# Antibody contacts with a CheY-like chemotaxis protein

A proline at the start of a helix marked this site on the CheY-like chemotaxis protein of Pigmentiphaga litoralis, the target of an antibody Fv. All structures and binding outcomes here were computed, and none came from an assay.

Target: MSLTPASSDPVTGLRVLVVDDHMDAAEALGILLEVFGHDVKTSFDGQQAIDTIVAWEPDLVLMDLSLPVVDGYEAGKRVQAHVASHPDFPLPYMAALSGFSGDAERERTAQCGYARHLVKPVGPDQLKAVIAEAARHRDARNASAAG

Starting antibody: VH: QVQLQESGPGLVAPSQSLSITCTVSGFELDKSIINWVRQPPGKGLEWLGMIYNGGNLFYNSALKSRLSISKDNSKSQVFLKMNSLHTDDTARYYCARDIFFVFDYWGQGTTVTVSS VL: DIVLTQSPASLSASVGETVTITCRASGNVWLPTAWYQQKQGKSPQLLVYYTSLLADGVPSRFSGSGSGTQYSLKINSLQPDDFGSYYCQHEDTATTFGGGTKLEIK

Modelled complex:
Amino acid sequence: MSLTPASSDPVTGLRVLVVDDHMDAAEALGILLEVFGHDVKTSFDGQQAIDTIVAWEPDLVLMDLSLPVVDGYEAGKRVQAHVASHPDFPLPYMAALSGFSGDAERERTAQCGYARHLVKPVGPDQLKAVIAEAARHRDARNASAAG
Amino acid sequence: QVQLQESGPGLVAPSQSLSITCTVSGFELDKSIINWVRQPPGKGLEWLGMIYNGGNLFYNSALKSRLSISKDNSKSQVFLKMNSLHTDDTARYYCARDIFFVFDYWGQGTTVTVSS
Amino acid sequence: DIVLTQSPASLSASVGETVTITCRASGNVWLPTAWYQQKQGKSPQLLVYYTSLLADGVPSRFSGSGSGTQYSLKINSLQPDDFGSYYCQHEDTATTFGGGTKLEIK
């Protein structure tokens, strides 16, 4: 890989699920994350996202809230319920992608189990930050499991 | 078949305003990011600004005081308005779709000439 | 703000030659670059994205590379259809383009 392998950016190897019903957008973000050295899957609705989360156990989920079949709010609630009822299931770092920035919307996504609320457009700094947060989240879980 | 098409006034007098319409098809505007770029004759590309799917706006800082971008999702149209025109604003104006930091589709462009 | 400096500004070459166009960023950029091709009288078209990936339909004789502040576009075995202008691009909260490189037939 000849792209941004900045020697100062050590985060690679995350399992990242990208969820967006706009296939072009999901695929573009997925390719970008693969270029940065991550293992990426995409889902195009909330039900597919839930199924993939349960089966694949991603480290980071980037979830668009406006999804068909099961929207991102409901998907988040279902992942939260799954984690609550399965103590050994590793909780992914859940990040919501929203077009809305109001305080009520941020509270709503938090109550749906999202640790991070990203207001679209998701810029490079936000993306870099959420990747770093997800890596710390994974490392903290791995340290606890080793104990 | 993603398509973008600009339409504008052609010839405009200095100190007046221009309005350009970008009509899109083959994708959902309300979930897409659109950029405006211009190119003066014989010169390079100059980014003007963008409108995000949720309506957030960003403008070229040097031109911000004269620019206004808006859209109508129901008509699949994006609008560029520029006030206080100078002859230096003569250019071919493009709209382009932005998908995660690249412009994958461009319109054919429309030429605006600012002349007395 | 990041400034992109392309070189050369213009370049004459013959069909069959290999050419390299460079793009230097004024500071390190985290996101990969893109390259656009603009033929005379036409709109720009995406050629290379995320520094090294080819857009659909772009022949493999084009290649992009780079990291940090230095990026390049290489065209092997120039064809008549390759003549035109080339622009590099970087995007963060604003988009910036390089000044362009005009590639002319010799």

Numbering is sequential along each chain, making that proline target Pro124.

## The helical face and its edges

The first mutant changed heavy-chain arginine 97 to tyrosine and phenylalanine 100 to isoleucine, plus light-chain aspartate 92 to leucine. Its predicted binding trailed far behind the starting design's. No reliable pose emerged. Losing the arginine's salt bridge to target Asp24 was a plausible cause, though never tested alone.

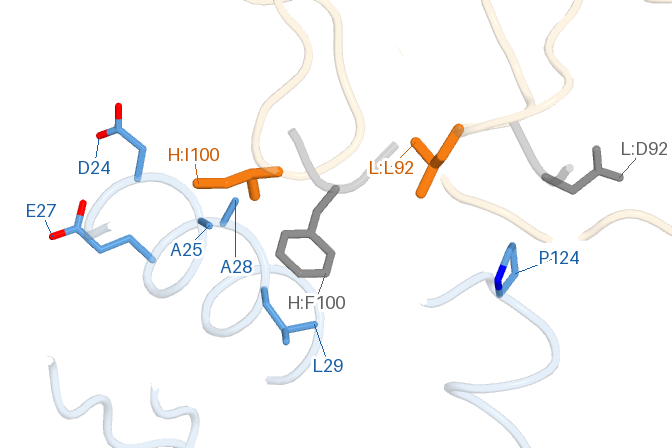
Heavy-chain phenylalanine 100 to isoleucine and light-chain aspartate 92 to leucine, overlaid on the earlier pose near target Ala28 and Pro124, with old side chains gray, new orange and target residues blue. Only one of the repeated predictions is pictured each time, with dashes for its possible hydrogen bonds; the description keeps to bonds found in a majority of the models.

Changing light-chain tyrosine 50 to asparagine made for a far worse predicted binder. The tyrosine had covered target Ile31 and Leu32 and hydrogen-bonded to the Ala28 backbone. The mutant could not be placed confidently, suggesting that a short amide was no substitute for the ring.

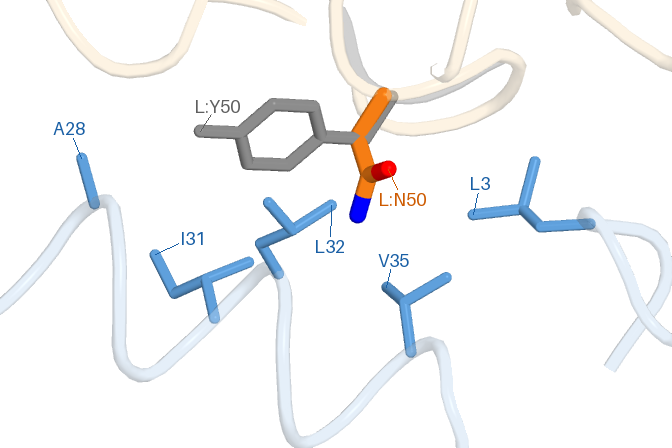
Light-chain tyrosine 50 to asparagine, overlaid on the earlier pose near target Ala28, Ile31 and Leu32.

With heavy-chain asparagine 56 to serine, plus light-chain tryptophan 30 to threonine and tyrosine 50 to phenylalanine, modelled binding came out far weaker than the current lead's. The pose was uncertain. The changes removed both the tyrosine's hydroxyl and the indole that had lain against target Phe36, Pro124, Leu127 and Lys128.

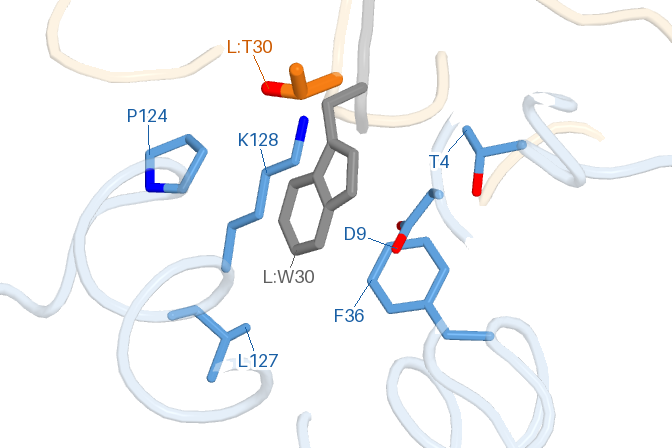
Light-chain tryptophan 30 to threonine, overlaid on the earlier pose near target Phe36 and Lys128.

The next mutant combined heavy-chain lysine 31 and phenylalanine 100 to asparagine with light-chain leucine 31 to asparagine and leucine 53 to tyrosine. Its computed binding fell far short of the current lead's. No dependable pose showed why, but amides had replaced a salt bridge to target Asp21 and nonpolar contacts around Leu29 and Leu32.

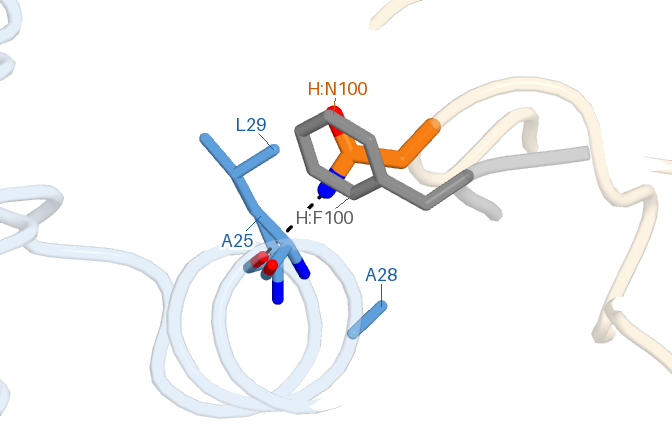
Heavy-chain phenylalanine 100 to asparagine, beside target Ala25, Ala28 and Leu29.

Heavy-chain asparagine 53 to glutamate and phenylalanine 100 to proline, with light-chain threonine 93 to serine, left predicted binding essentially unchanged. Proline kept contact with target Ala25 and Leu29 but lost Ala28. The glutamate paired with target Lys120 yet approached Asp64, perhaps cancelling the benefit, and the serine made no steady contact. The starting design remained the current lead.

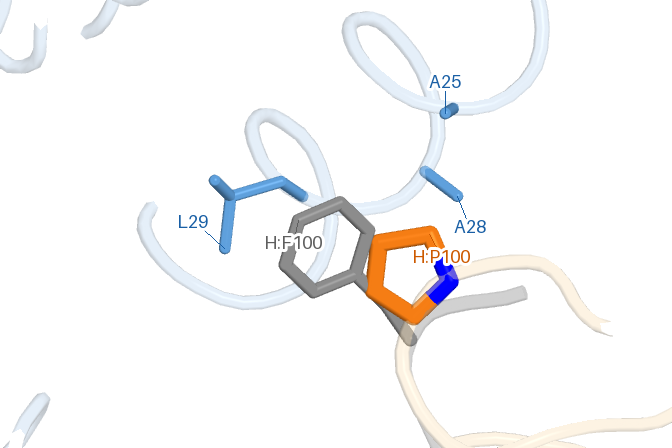
Heavy-chain phenylalanine 100 to proline, beside target Ala25, Ala28 and Leu29.

With heavy-chain phenylalanine 100 to isoleucine and phenylalanine 101 to tyrosine, plus light-chain tryptophan 30 to asparagine and leucine 53 to lysine, predicted binding came out stronger. Isoleucine preserved the contacts with target Ala25, Ala28 and Leu29, while tyrosine added a hydrogen bond to the target's Val122 backbone. Asparagine traded broad packing for hydrogen bonds to target Asp125 and Lys128, and lysine settled against target Ile31 and Val35. No single change could be credited, and all four entered the current lead.

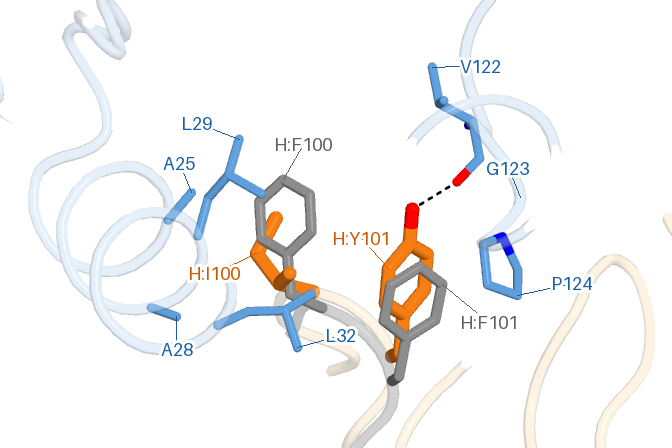
Heavy-chain phenylalanine 101 to tyrosine and phenylalanine 100 to isoleucine, near target Leu29, Leu32 and Val122.

## The loops around target His22 and Lys120

Predicted binding by the mutant with heavy-chain serine 32 to asparagine, asparagine 53 to glutamate and glycine 54 to asparagine surpassed the current lead's. Heavy-chain Asn32 hydrogen-bonded to target His22, which serine had only grazed. That may have outweighed a lost bond between heavy-chain Asn56 and the target's Lys120 backbone. The other two new residues merely brushed the target, and all three were kept.

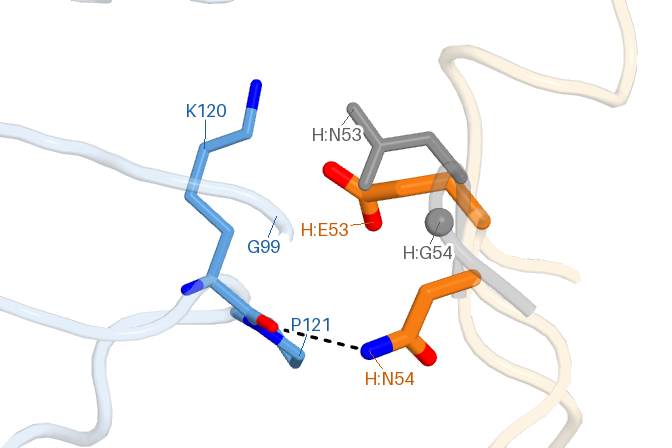
Heavy-chain glycine 54 to asparagine and asparagine 53 to glutamate, near target Gly99, Lys120 and Pro121.

## The nonpolar surface around target Leu32 and Pro124

Heavy-chain tyrosine 52 to phenylalanine and isoleucine 100 to arginine, with light-chain tyrosine 50 to phenylalanine, made for a far worse predicted binder. No trustworthy pose resulted. Arginine's charge probably suited the nonpolar patch at target Ala25, Ala28 and Leu29 poorly, although either lost hydroxyl could also have mattered.

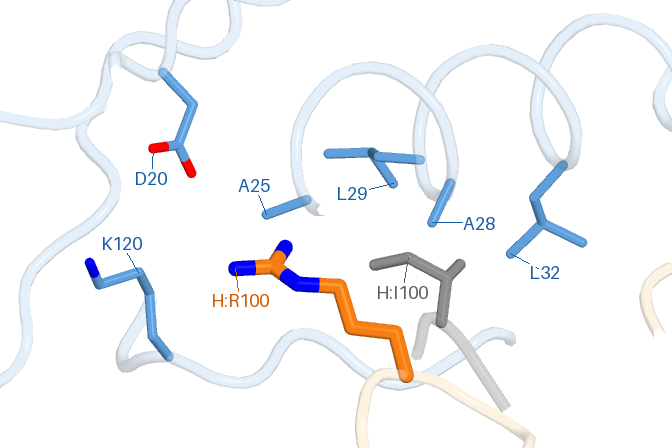
Heavy-chain isoleucine 100 to arginine, near target Ala25, Ala28 and Leu29.

With heavy-chain tyrosine 101 to leucine, computed binding came out weaker than the current lead's. Leucine held only target Pro124, giving up Leu32, Gly123 and the Val122 backbone bond. The position apparently needed the ring's reach as well as its nonpolar surface.

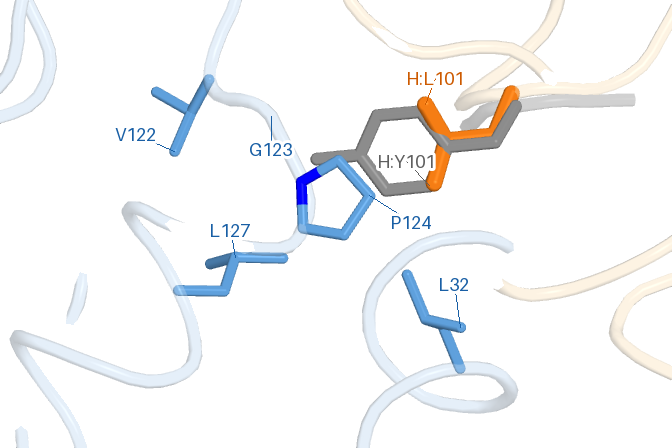
Heavy-chain tyrosine 101 to leucine, among target Leu32, Val122 and Pro124.

Another mutant changed light-chain leucine 31 to isoleucine, threonine 51 to glycine and glutamate 91 to tyrosine. Its modelled binding exceeded the current lead's. Isoleucine reached target Leu32 as well as Pro124, and tyrosine rested on that proline, which glutamate had hardly met. Glycine made no steady contact. Better nonpolar coverage was a likely explanation, even though light-chain Pro32 lost target Leu32. All three changes were carried forward.

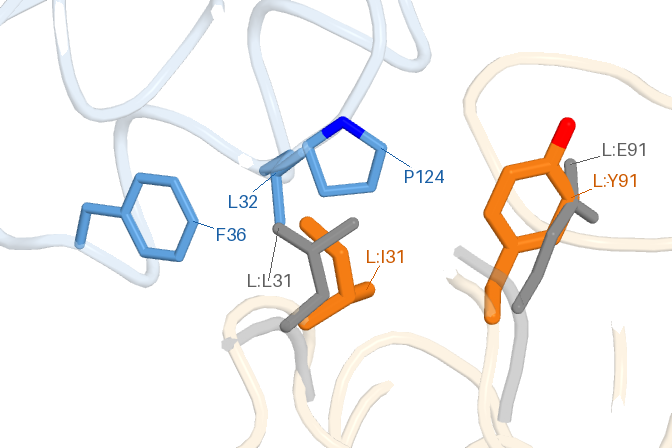
Light-chain leucine 31 to isoleucine and glutamate 91 to tyrosine, near target Leu32 and Pro124.

## Target Pro121 and the rim

Heavy-chain tyrosine 52 to alanine made for a better predicted binder, which became the current lead. Alanine still touched target Pro121, heavy-chain Phe58 joined it, and heavy-chain Asn54 gained a hydrogen bond to the target's Lys120 backbone. Some packing elsewhere was lost, but removing the bulky ring seemingly let this loop sit more favorably.

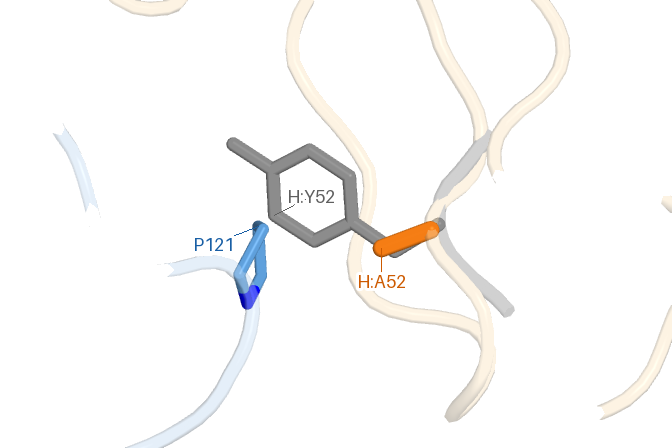
Heavy-chain tyrosine 52 to alanine, beside target Pro121.

With heavy-chain glutamate 28 to serine and asparagine 56 to tyrosine, plus light-chain asparagine 30 to isoleucine, expected binding came out about equal to the current lead's. The tyrosine hydrogen-bonded to target Ser101 and lay against Pro121, isoleucine added target Asp125, and the new serine stayed clear. Heavy-chain Tyr101 lost target Leu127, possibly offsetting these gains. The changes were not kept.

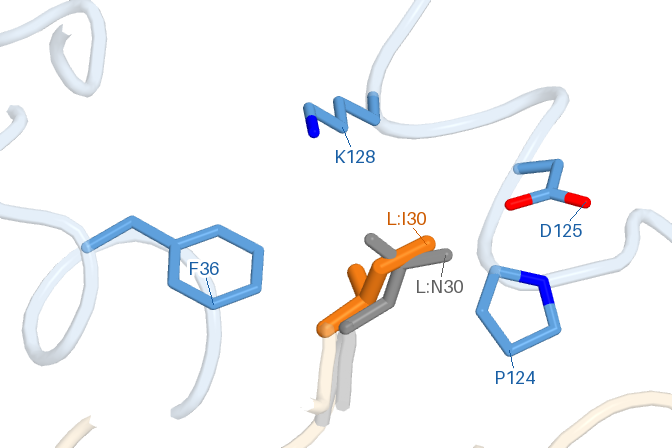
Light-chain asparagine 30 to isoleucine, near target Pro124, Asp125 and Lys128.

Predicted binding by the mutant with heavy-chain alanine 52 to glycine, plus light-chain tyrosine 50 to glycine and serine 52 to arginine, trailed the current lead's by a wide margin. The glycines surrendered packing against target Pro121, Ile31 and Leu32. Arginine's contact with target Val35 and a salt bridge from heavy-chain Glu53 to target Lys120 apparently could not compensate.

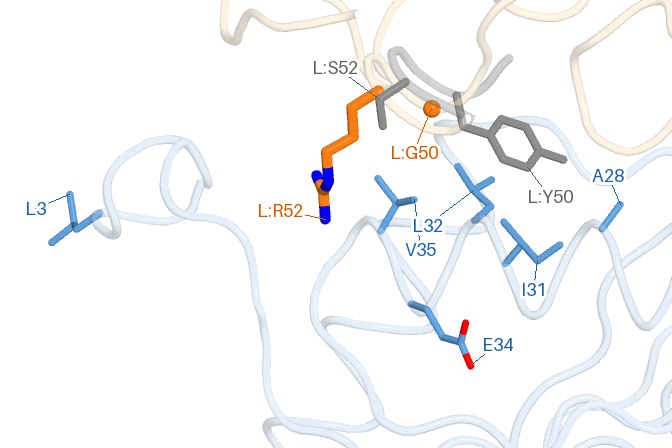
Light-chain tyrosine 50 to glycine and serine 52 to arginine, near target Ile31, Leu32 and Val35.

Heavy-chain glutamate 28 to serine and lysine 31 to arginine, with light-chain threonine 93 to serine, gave a binder predicted to be about unchanged, and the current lead stood. Arginine formed salt bridges with target Asp20 and Asp21 and engaged His22, but repulsion from nearby target Lys120 may have erased the advantage. Neither serine made steady contact.

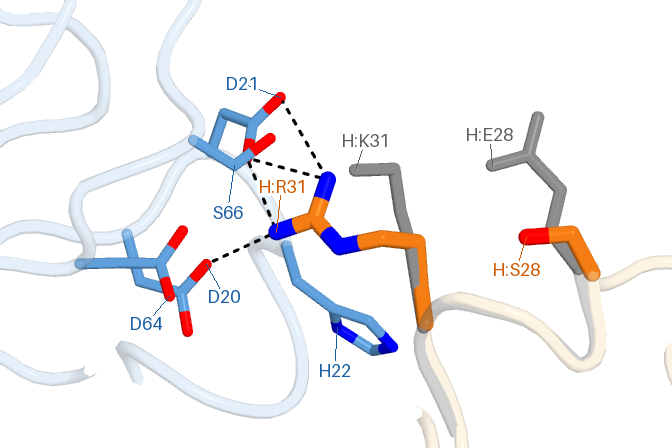
Heavy-chain lysine 31 to arginine and glutamate 28 to serine, with target Asp20, Asp21 and His22.

## The whole interface

The best design was the mutant that introduced heavy-chain Ala52, predicted to bind far better than the start, with a confidently modelled interface. It also carried heavy-chain Asn32, Glu53, Asn54, Ile100 and Tyr101, and light-chain Asn30, Ile31, Gly51, Lys53 and Tyr91.

Final antibody: VH: QVQLQESGPGLVAPSQSLSITCTVSGFELDKNIINWVRQPPGKGLEWLGMIAENGNLFYNSALKSRLSISKDNSKSQVFLKMNSLHTDDTARYYCARDIIYVFDYWGQGTTVTVSS VL: DIVLTQSPASLSASVGETVTITCRASGNVNIPTAWYQQKQGKSPQLLVYYGSKLADGVPSRFSGSGSGTQYSLKINSLQPDDFGSYYCQHYDTATTFGGGTKLEIK

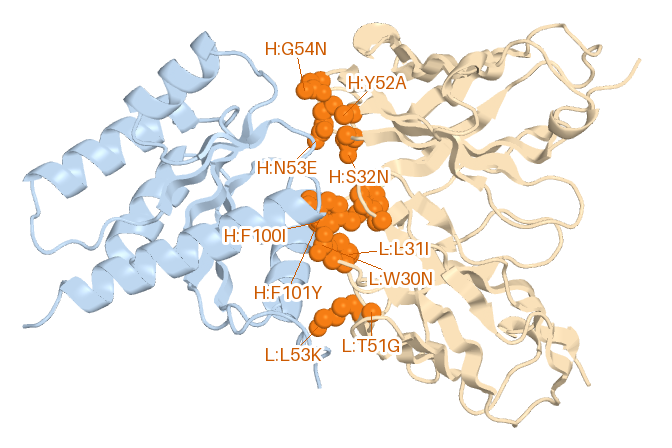
The final complex, with the target pale blue, the antibody pale orange and side chains differing from the start as orange spheres.

The predictions favored nonpolar cover over the target's Ala25 to Val35 stretch and Pro124. Single changes supported tyrosines at light-chain 50 and heavy-chain 101, the latter also bonding to the target backbone, and a small alanine at heavy-chain 52. Grouped changes suggested isoleucines at heavy-chain 100 and light-chain 31, and tyrosine at light-chain 91. Around this core, heavy-chain Arg97 paired with target Asp24, while heavy-chain Asn32 and Asn54 hydrogen-bonded to the target's loops.

Every mutant replacing light-chain Tyr50, removing heavy-chain Arg97, or putting a polar or charged residue at heavy-chain 100 was predicted to bind far worse, although only the first position was tested alone. Extra salt bridges beside like charges brought no evident predicted gain.